Side-chain replacements in a nanobody against lumazine synthase

The site on this target, 6,7-dimethyl-8-ribityllumazine synthase, poses a problem of mixed chemistry. Acidic and basic side chains lie among leucines and an isoleucine, on a surface built from helices, strands and loops. A binder has to cover the nonpolar patches without burying charges that have no partner.

Target sequence: MIAIVKSNFNQEVTDALLKGCIDCLNETSTPFELFEVPGAVETVGFSNKLVAAKKYAGLIVIGAVIKGDTDHYEYVCDYVVQGHATLAATSPIPIIFGILTTQNEELALERALPTKMNKGKEFAITALEMIELYAKAT

Starting nanobody: QVQLVESGGGLVQAGGSLRLSCAASGSISNVKWTGWYRQAPGKQRELVAAIFSSGYTEYADSVKGRFTLSRDNAKNTVYLQMNSLKPEDTAVYYCNVFRGGNYWGQGTQVTVSS

Structure prediction before any mutation:
Amino acid sequence: MIAIVKSNFNQEVTDALLKGCIDCLNETSTPFELFEVPGAVETVGFSNKLVAAKKYAGLIVIGAVIKGDTDHYEYVCDYVVQGHATLAATSPIPIIFGILTTQNEELALERALPTKMNKGKEFAITALEMIELYAKAT
Amino acid sequence: QVQLVESGGGLVQAGGSLRLSCAASGSISNVKWTGWYRQAPGKQRELVAAIFSSGYTEYADSVKGRFTLSRDNAKNTVYLQMNSLKPEDTAVYYCNVFRGGNYWGQGTQVTVSS
């Protein structure tokens, strides 16, 4: 069972990531639960709760942080990178960092769309690989 | 919770056209996406076209320029206009809706003869 923690901010981008991810998990018959949170920042604390529930073999975190006209972008990026790096270092299960950080929406859509770079599929593949690797290390 | 019924499949000669319809039993105006997949014998189901809640539409490269996805929210119906059909378009076509989970139709056969 994989948990997907998806930010709803920049929903066009994050829904595209989600579609690529889900299509891949369905192809491998991998069960999942979807959790939607307001923004990328909220993925950190909620992922921590899901790890503590001891119910999932791995987490996929999906989000998009797109640069605006203020320094808010840099603070959000720093928060999610540091938060998820800290959580991943102590987590008994893999946490896949699927948060895009781009200078504009066009770059984010290019990465997210299933008919383009389809990064959501890559996150799902990485999750499956890391679950196997974690199982070997324990 | 969402029931999907496809129609409009059939046999057509190469170069011809078909229009697939998918009638939904409930509103599709606020689903995350709707679209069409297809599965040829011995192959995996593949994406043909999808439309996101934002209105953004994507197409597989193999159908781009030949197929057009459209949506009629008043009728809760999704359409796939398929033009310039090729034998390699032969497959079972499935309607898909995502709303907290995947919903699939029963499929409609499209056969393109050379």

All structures and outcomes here are computed, and none has been tested in the laboratory. Residues are numbered sequentially along each chain, not by an antibody scheme, and CDR1 to CDR3 are the nanobody's variable loops. Each trial makes replacements in the running best, initially the starting design, and is compared with it.

Trial 1. Ser54Pro + Tyr59Phe, both in CDR2, scores below the starting design. Ser54 rests against target Glu12, whereas proline keeps no steady contact. Proline lacks a hydroxyl and restricts the backbone, and either could matter here. Position 59 only grazes target Thr115 before and after, though its share of the loss is unknown.

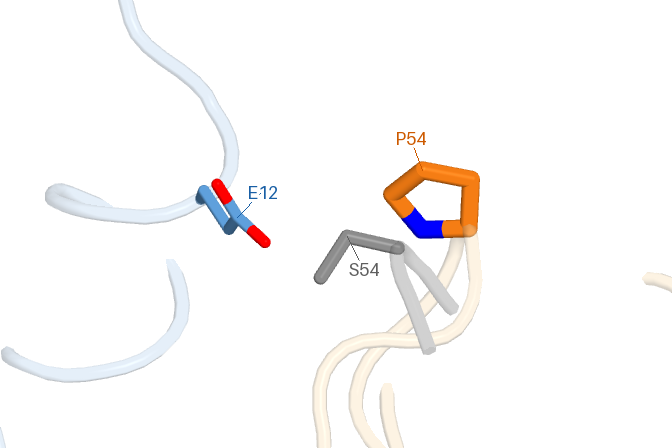
Ser54Pro beside target Glu12, with the old side chain gray, the new one orange and target residues blue. In every panel, a dashed line is a polar contact in that particular model; the text counts only contacts that most of the models share.

Trial 2. Phe52Asn + Tyr56Phe comes out behind in the prediction. In CDR2, Phe52 lies across target Asp15, Ala16 and Lys19, and Tyr56 meets target Leu113. Neither new residue holds a steady contact, and the binder's Lys32, Ser54 and Glu58 lose packing too. A small polar amide is probably a poor substitute for a ring covering a helix face.

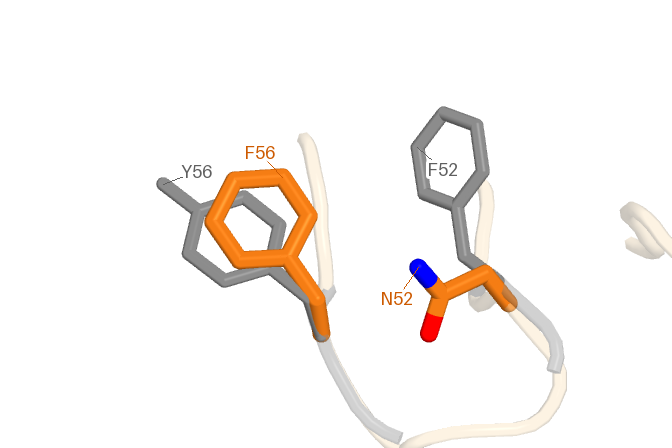
Phe52Asn + Tyr56Phe, with the old binder laid onto the new pose and no target residue near enough to draw.

Trial 3. Ser54Ile + Tyr56Trp + Phe98Met scores far below the running best. The original residues touch target Glu12, Leu113 and, from CDR3, Ile22 and Leu34. The variant has no reliable predicted placement, so its contacts cannot be read. Added bulk in CDR2 and the loss of a CDR3 ring are both possible causes.

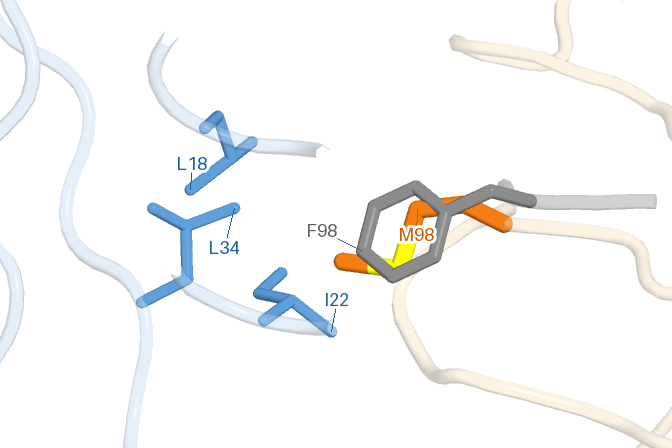
Phe98Met with target Leu18, Ile22 and Leu34.

Trial 4. Ser53Asn scores about level with the running best and is not kept. This CDR2 serine only brushes target Asp15, and asparagine finds no lasting partner. Elsewhere, binder Phe98 reaches target Phe32 and binder Asn102 hydrogen-bonds to target Asn26, with no evident benefit.

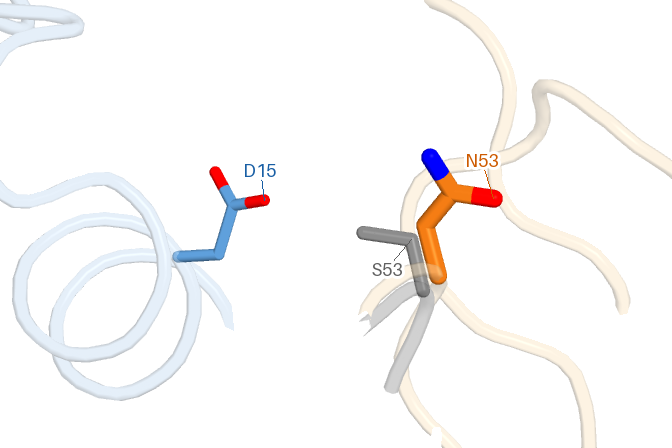
Ser53Asn near target Asp15.

Trial 5. With Trp33Leu + Tyr56Thr, the design falls far behind, and the prediction cannot settle on a binding position. Trp33 in CDR1 had covered target Leu18 and Lys19, and Tyr56 had met target Leu113. Both replacements exchange a broad ring for a smaller branched group, which plausibly leaves too little surface to hold the helix and loop.

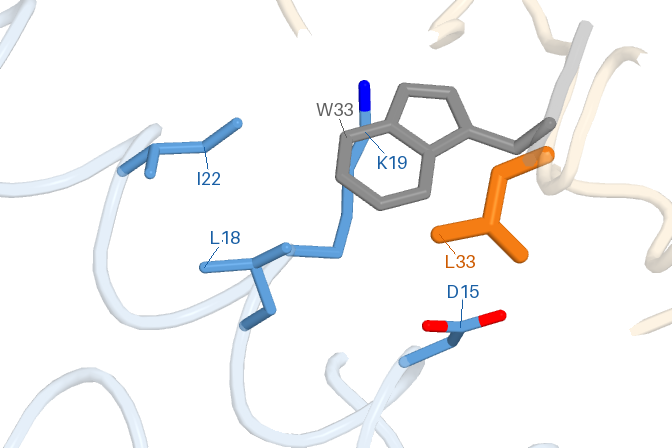
Trp33Leu with target Asp15, Leu18, Lys19 and Ile22.

Trial 6. Gly100Asn comes out ahead and becomes the running best. The CDR3 glycine has no steady contact, while asparagine packs against target Leu34 on a strand. Binder Phe98 also gains target Phe32, and binder Asn102 bonds to target Asn26. Those two contacts appeared without benefit in trial 4, so the new side chain's packing, or a less flexible loop, is the likelier explanation.

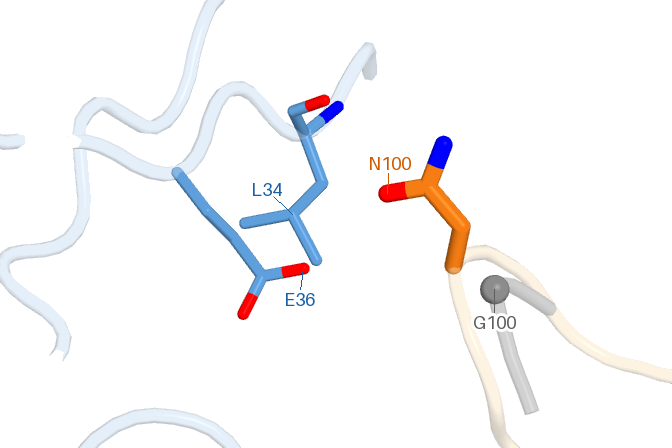
Gly100Asn with target Leu34 and Glu36.

Trial 7. Ser54Asn + Tyr56Phe scores below the new running best. Asn54 keeps the packing on target Glu12 and adds a hydrogen bond to it. Phe56 still meets target Leu113 but, having no hydroxyl, loses the bond that Tyr56 makes to target Thr115 in the running best. The bond gained may be worth less than the one lost.

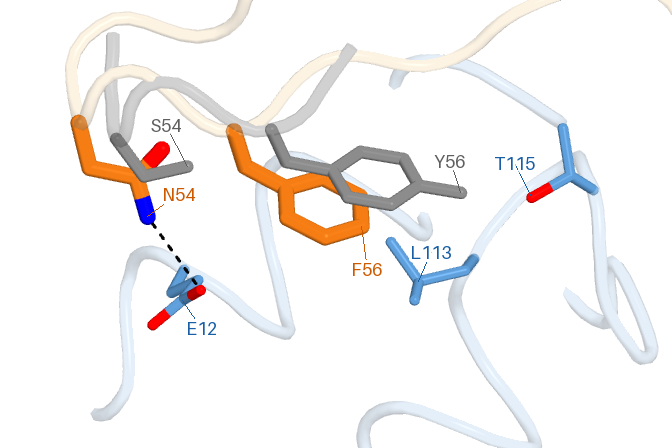
Ser54Asn + Tyr56Phe with target Glu12, Leu113 and Thr115.

Trial 8. Glu58Tyr + Phe98Tyr lands far behind, without a dependable pose. At this stage Glu58 in CDR2 forms a salt bridge with target Lys19 and packs on target Pro114, although it lies near the like charge of target Asp23. Phe98 sits among target Leu18, Ile22, Phe32 and Leu34. One replacement removes a charge pair and the other brings a hydroxyl to a nonpolar patch, and this trial cannot separate them.

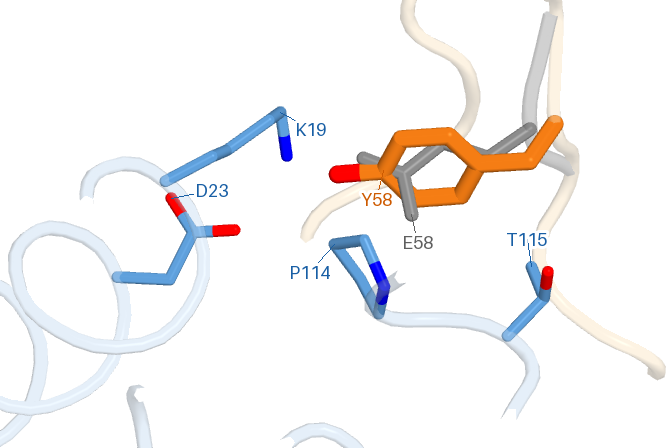
Glu58Tyr, with the variant laid onto the earlier design's pose, near target Lys19, Asp23, Pro114 and Thr115.

Trial 9. Lys32Glu + Tyr56Phe + Asn102Gln scores far below the running best. Lys32 in CDR1 forms salt bridges with target Asp15 and Glu36 and packs on target Leu18, despite the nearby positive charge of target Lys6. Glutamate loses both bridges and faces Glu36 with a like charge, a likely source of harm. Phe56 again drops the bond to target Thr115. In CDR3, Gln102 keeps the bond to target Asn26 and adds packing on target Ile22, without rescuing the design.

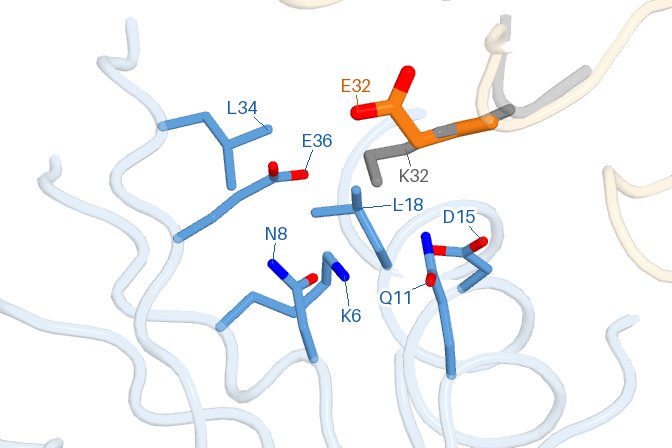
Lys32Glu among target Lys6, Asp15, Leu18, Glu36 and their neighbors.

Trial 10. Lys32Arg + Tyr56Trp also comes out far behind, with no trustworthy placement. Arginine preserves the charge that pairs with target Asp15 and Glu36, but its broader tip may fit poorly. Alternatively, tryptophan may be too large beside target Leu113 and Thr115, as it also features in the large loss of trial 3.

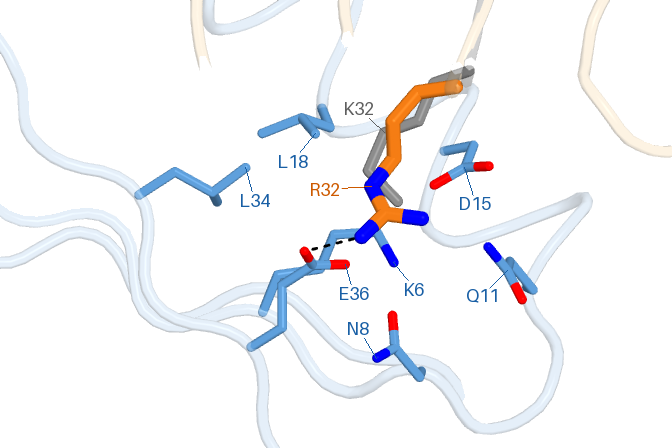
Lys32Arg among target Lys6, Asp15, Leu18, Glu36 and their neighbors.

Trial 11. For Lys32Glu + Ala50Glu + Glu58His, the score falls far below the running best, and the pose is uncertain. The binder gives up the residues that pair with target Asp15, Glu36 and Lys19. Ala50 in CDR2 had only skimmed that lysine, and any attraction a glutamate offers there is evidently insufficient.

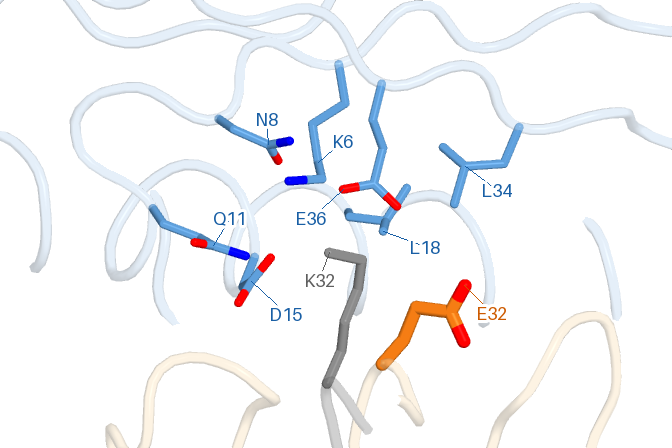
Lys32Glu with nearby target residues, including Asp15 and Glu36.

Trial 12. Val31Ala + Phe52Tyr + Asn102Asp scores above the running best, and all three are carried forward. Tyr52 keeps the ring's packing on target Asp15, Ala16 and Lys19 and extends it to Leu113. Position 31 in CDR1 has no steady contact either way, and Asp102 retains the bond to target Asn26. Binder Leu47 gains target Lys19 and binder Glu58 bonds to the backbone of target Thr115, while binder Phe98 loses target Phe32. The longer reach of Tyr52 is a plausible reason, but it is not tested alone.

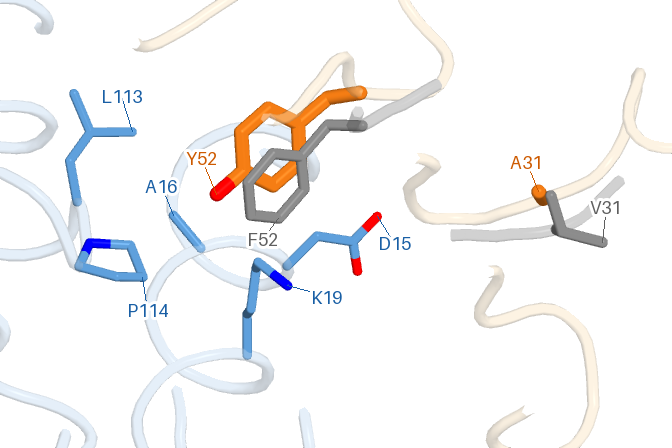
Val31Ala + Phe52Tyr with target Asp15, Ala16, Lys19, Leu113 and Pro114.

Trial 13. Ala50Lys + Tyr52Thr + Phe98Leu drops far behind and yields no convincing pose. It removes the ring spanning target Asp15 to Leu113 and the ring on target Ile22 and Leu34. It also puts a positive charge where alanine grazed target Lys19. Lost packing and repulsion could each contribute.

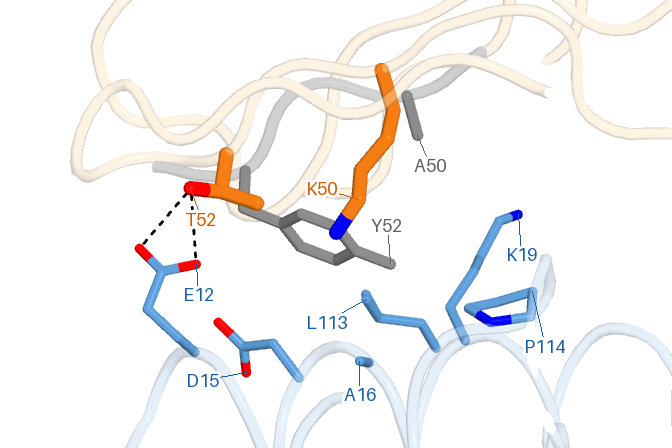
Ala50Lys + Tyr52Thr with target Asp15, Ala16, Lys19, Leu113 and their neighbors.

Trial 14. Phe98Tyr + Arg99Ile comes out ahead, and both CDR3 replacements join the running best. Tyr98 keeps target Ile22 but lets go of Leu34, and position 99 has no steady contact before or after. Binder Trp33 gains target Asp15, while binder Tyr52 loses target Lys19 and binder Asp102 loses its bond to target Asn26. These contacts do not explain the improvement. Since Tyr98 is tolerated here, Glu58Tyr becomes the stronger suspect in trial 8, although the surrounding design differs.

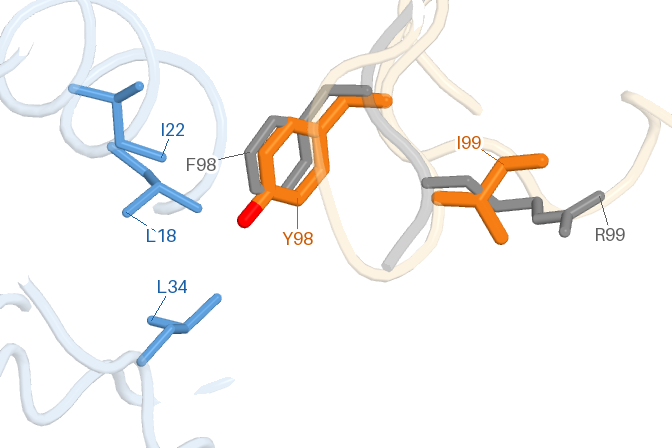
Phe98Tyr + Arg99Ile with target Leu18, Ile22 and Leu34.

Trial 15. Glu58Ala + Tyr59Ile scores far below the running best. Glu58 now packs on target Leu113 and Thr115 and hydrogen-bonds to the threonine, including its backbone. Alanine scarcely reaches either residue, and position 59 remains marginal. New bonds from binder Asn96 and Asp102 to target Lys19 and Asn26, respectively, do not compensate, suggesting that the hold on this target loop matters more.

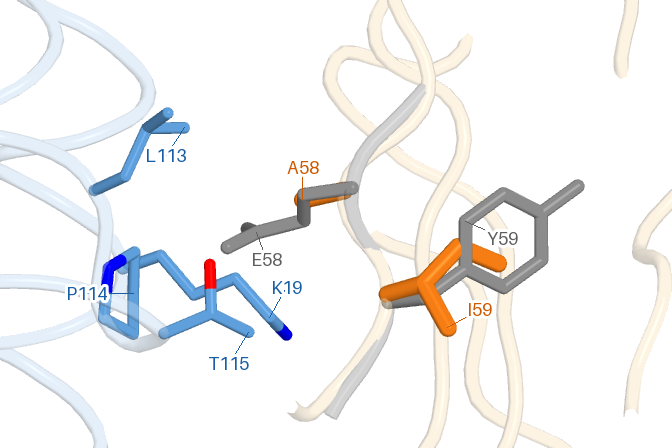
Glu58Ala + Tyr59Ile with target Lys19, Leu113, Pro114 and Thr115.

Trial 16. Lys32Phe comes out behind. The ring packs against target Lys6, Leu18, Leu34 and Glu36 and removes the repulsion with Lys6, but it forfeits the salt bridges to target Asp15 and Glu36. Binder Trp33 and Tyr37 also lose some packing, while Tyr52 and Asp102 regain contacts. This lone replacement suggests that lysine's charge pairing is worth more here than extra nonpolar surface.

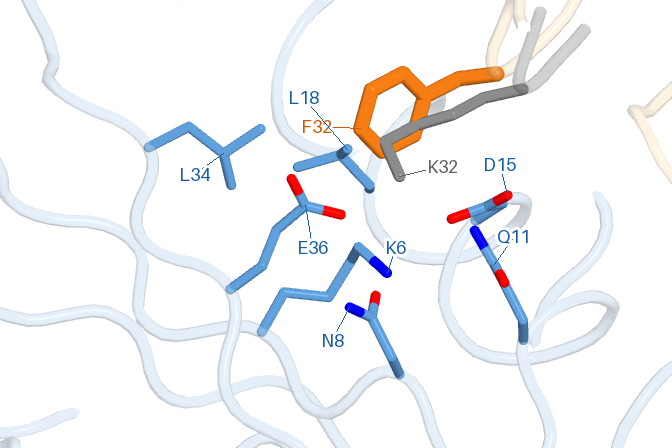
Lys32Phe among target Lys6, Asp15, Leu18, Leu34, Glu36 and their neighbors.

Trial 17. Trp33Tyr + Tyr56Met + Tyr98Trp scores below the running best. Where Trp33 covers target Asp15, Leu18 and Lys19, the smaller tyrosine reaches only Lys19. Met56 keeps target Leu109 but trades Leu113 for Glu12, and Trp98 adds target Phe32 to its contact with Ile22. Reduced coverage of the helix may outweigh that addition.

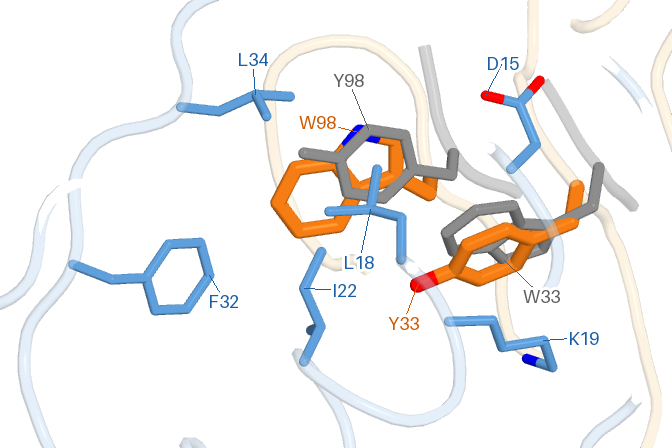
Trp33Tyr + Tyr98Trp with target Asp15, Leu18, Lys19, Ile22, Phe32 and Leu34.

The best design overall is that of trial 14, carrying Val31Ala + Phe52Tyr + Phe98Tyr + Arg99Ile + Gly100Asn + Asn102Asp. It scores far above the starting design, and its interface is predicted with confidence.

Final nanobody: QVQLVESGGGLVQAGGSLRLSCAASGSISNAKWTGWYRQAPGKQRELVAAIYSSGYTEYADSVKGRFTLSRDNAKNTVYLQMNSLKPEDTAVYYCNVYINGDYWGQGTQVTVSS

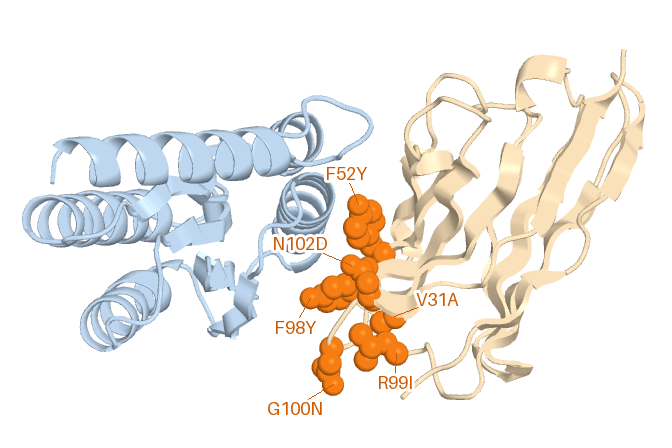
The whole final complex, with the target pale blue, the binder pale orange and side chains that differ from the start as orange spheres.

The predictions favor a binder that covers the target helix with rings and pairs the surrounding polar groups. In the nanobody, that means Trp33 over target Asp15, Leu18 and Lys19, Tyr52 reaching from target Ala16 to Leu113, Tyr56 on target Leu109 and Leu113, and Tyr98 on target Ile22. Around these, Lys32 bridges target Asp15 and Glu36, the small Ser54 hydrogen-bonds to target Glu12, and Glu58 holds target Thr115. From the framework, Tyr37 bonds to target Lys19 and Asp23 and Leu47 packs on target Lys19 and Pro114, though neither is varied. Asparagine is favored over glycine at binder position 100, the only gain traced to one replacement, even though its contact with target Leu34 does not persist in the final interface.

The predictions disfavor losing the lysine at binder position 32 or the glutamate at 58, shrinking the rings at 33 and 52, replacing Ser54 or Tyr56, and putting a charge at 50. Apart from Lys32Phe, that evidence comes from combined replacements, so it identifies risks more firmly than individual causes.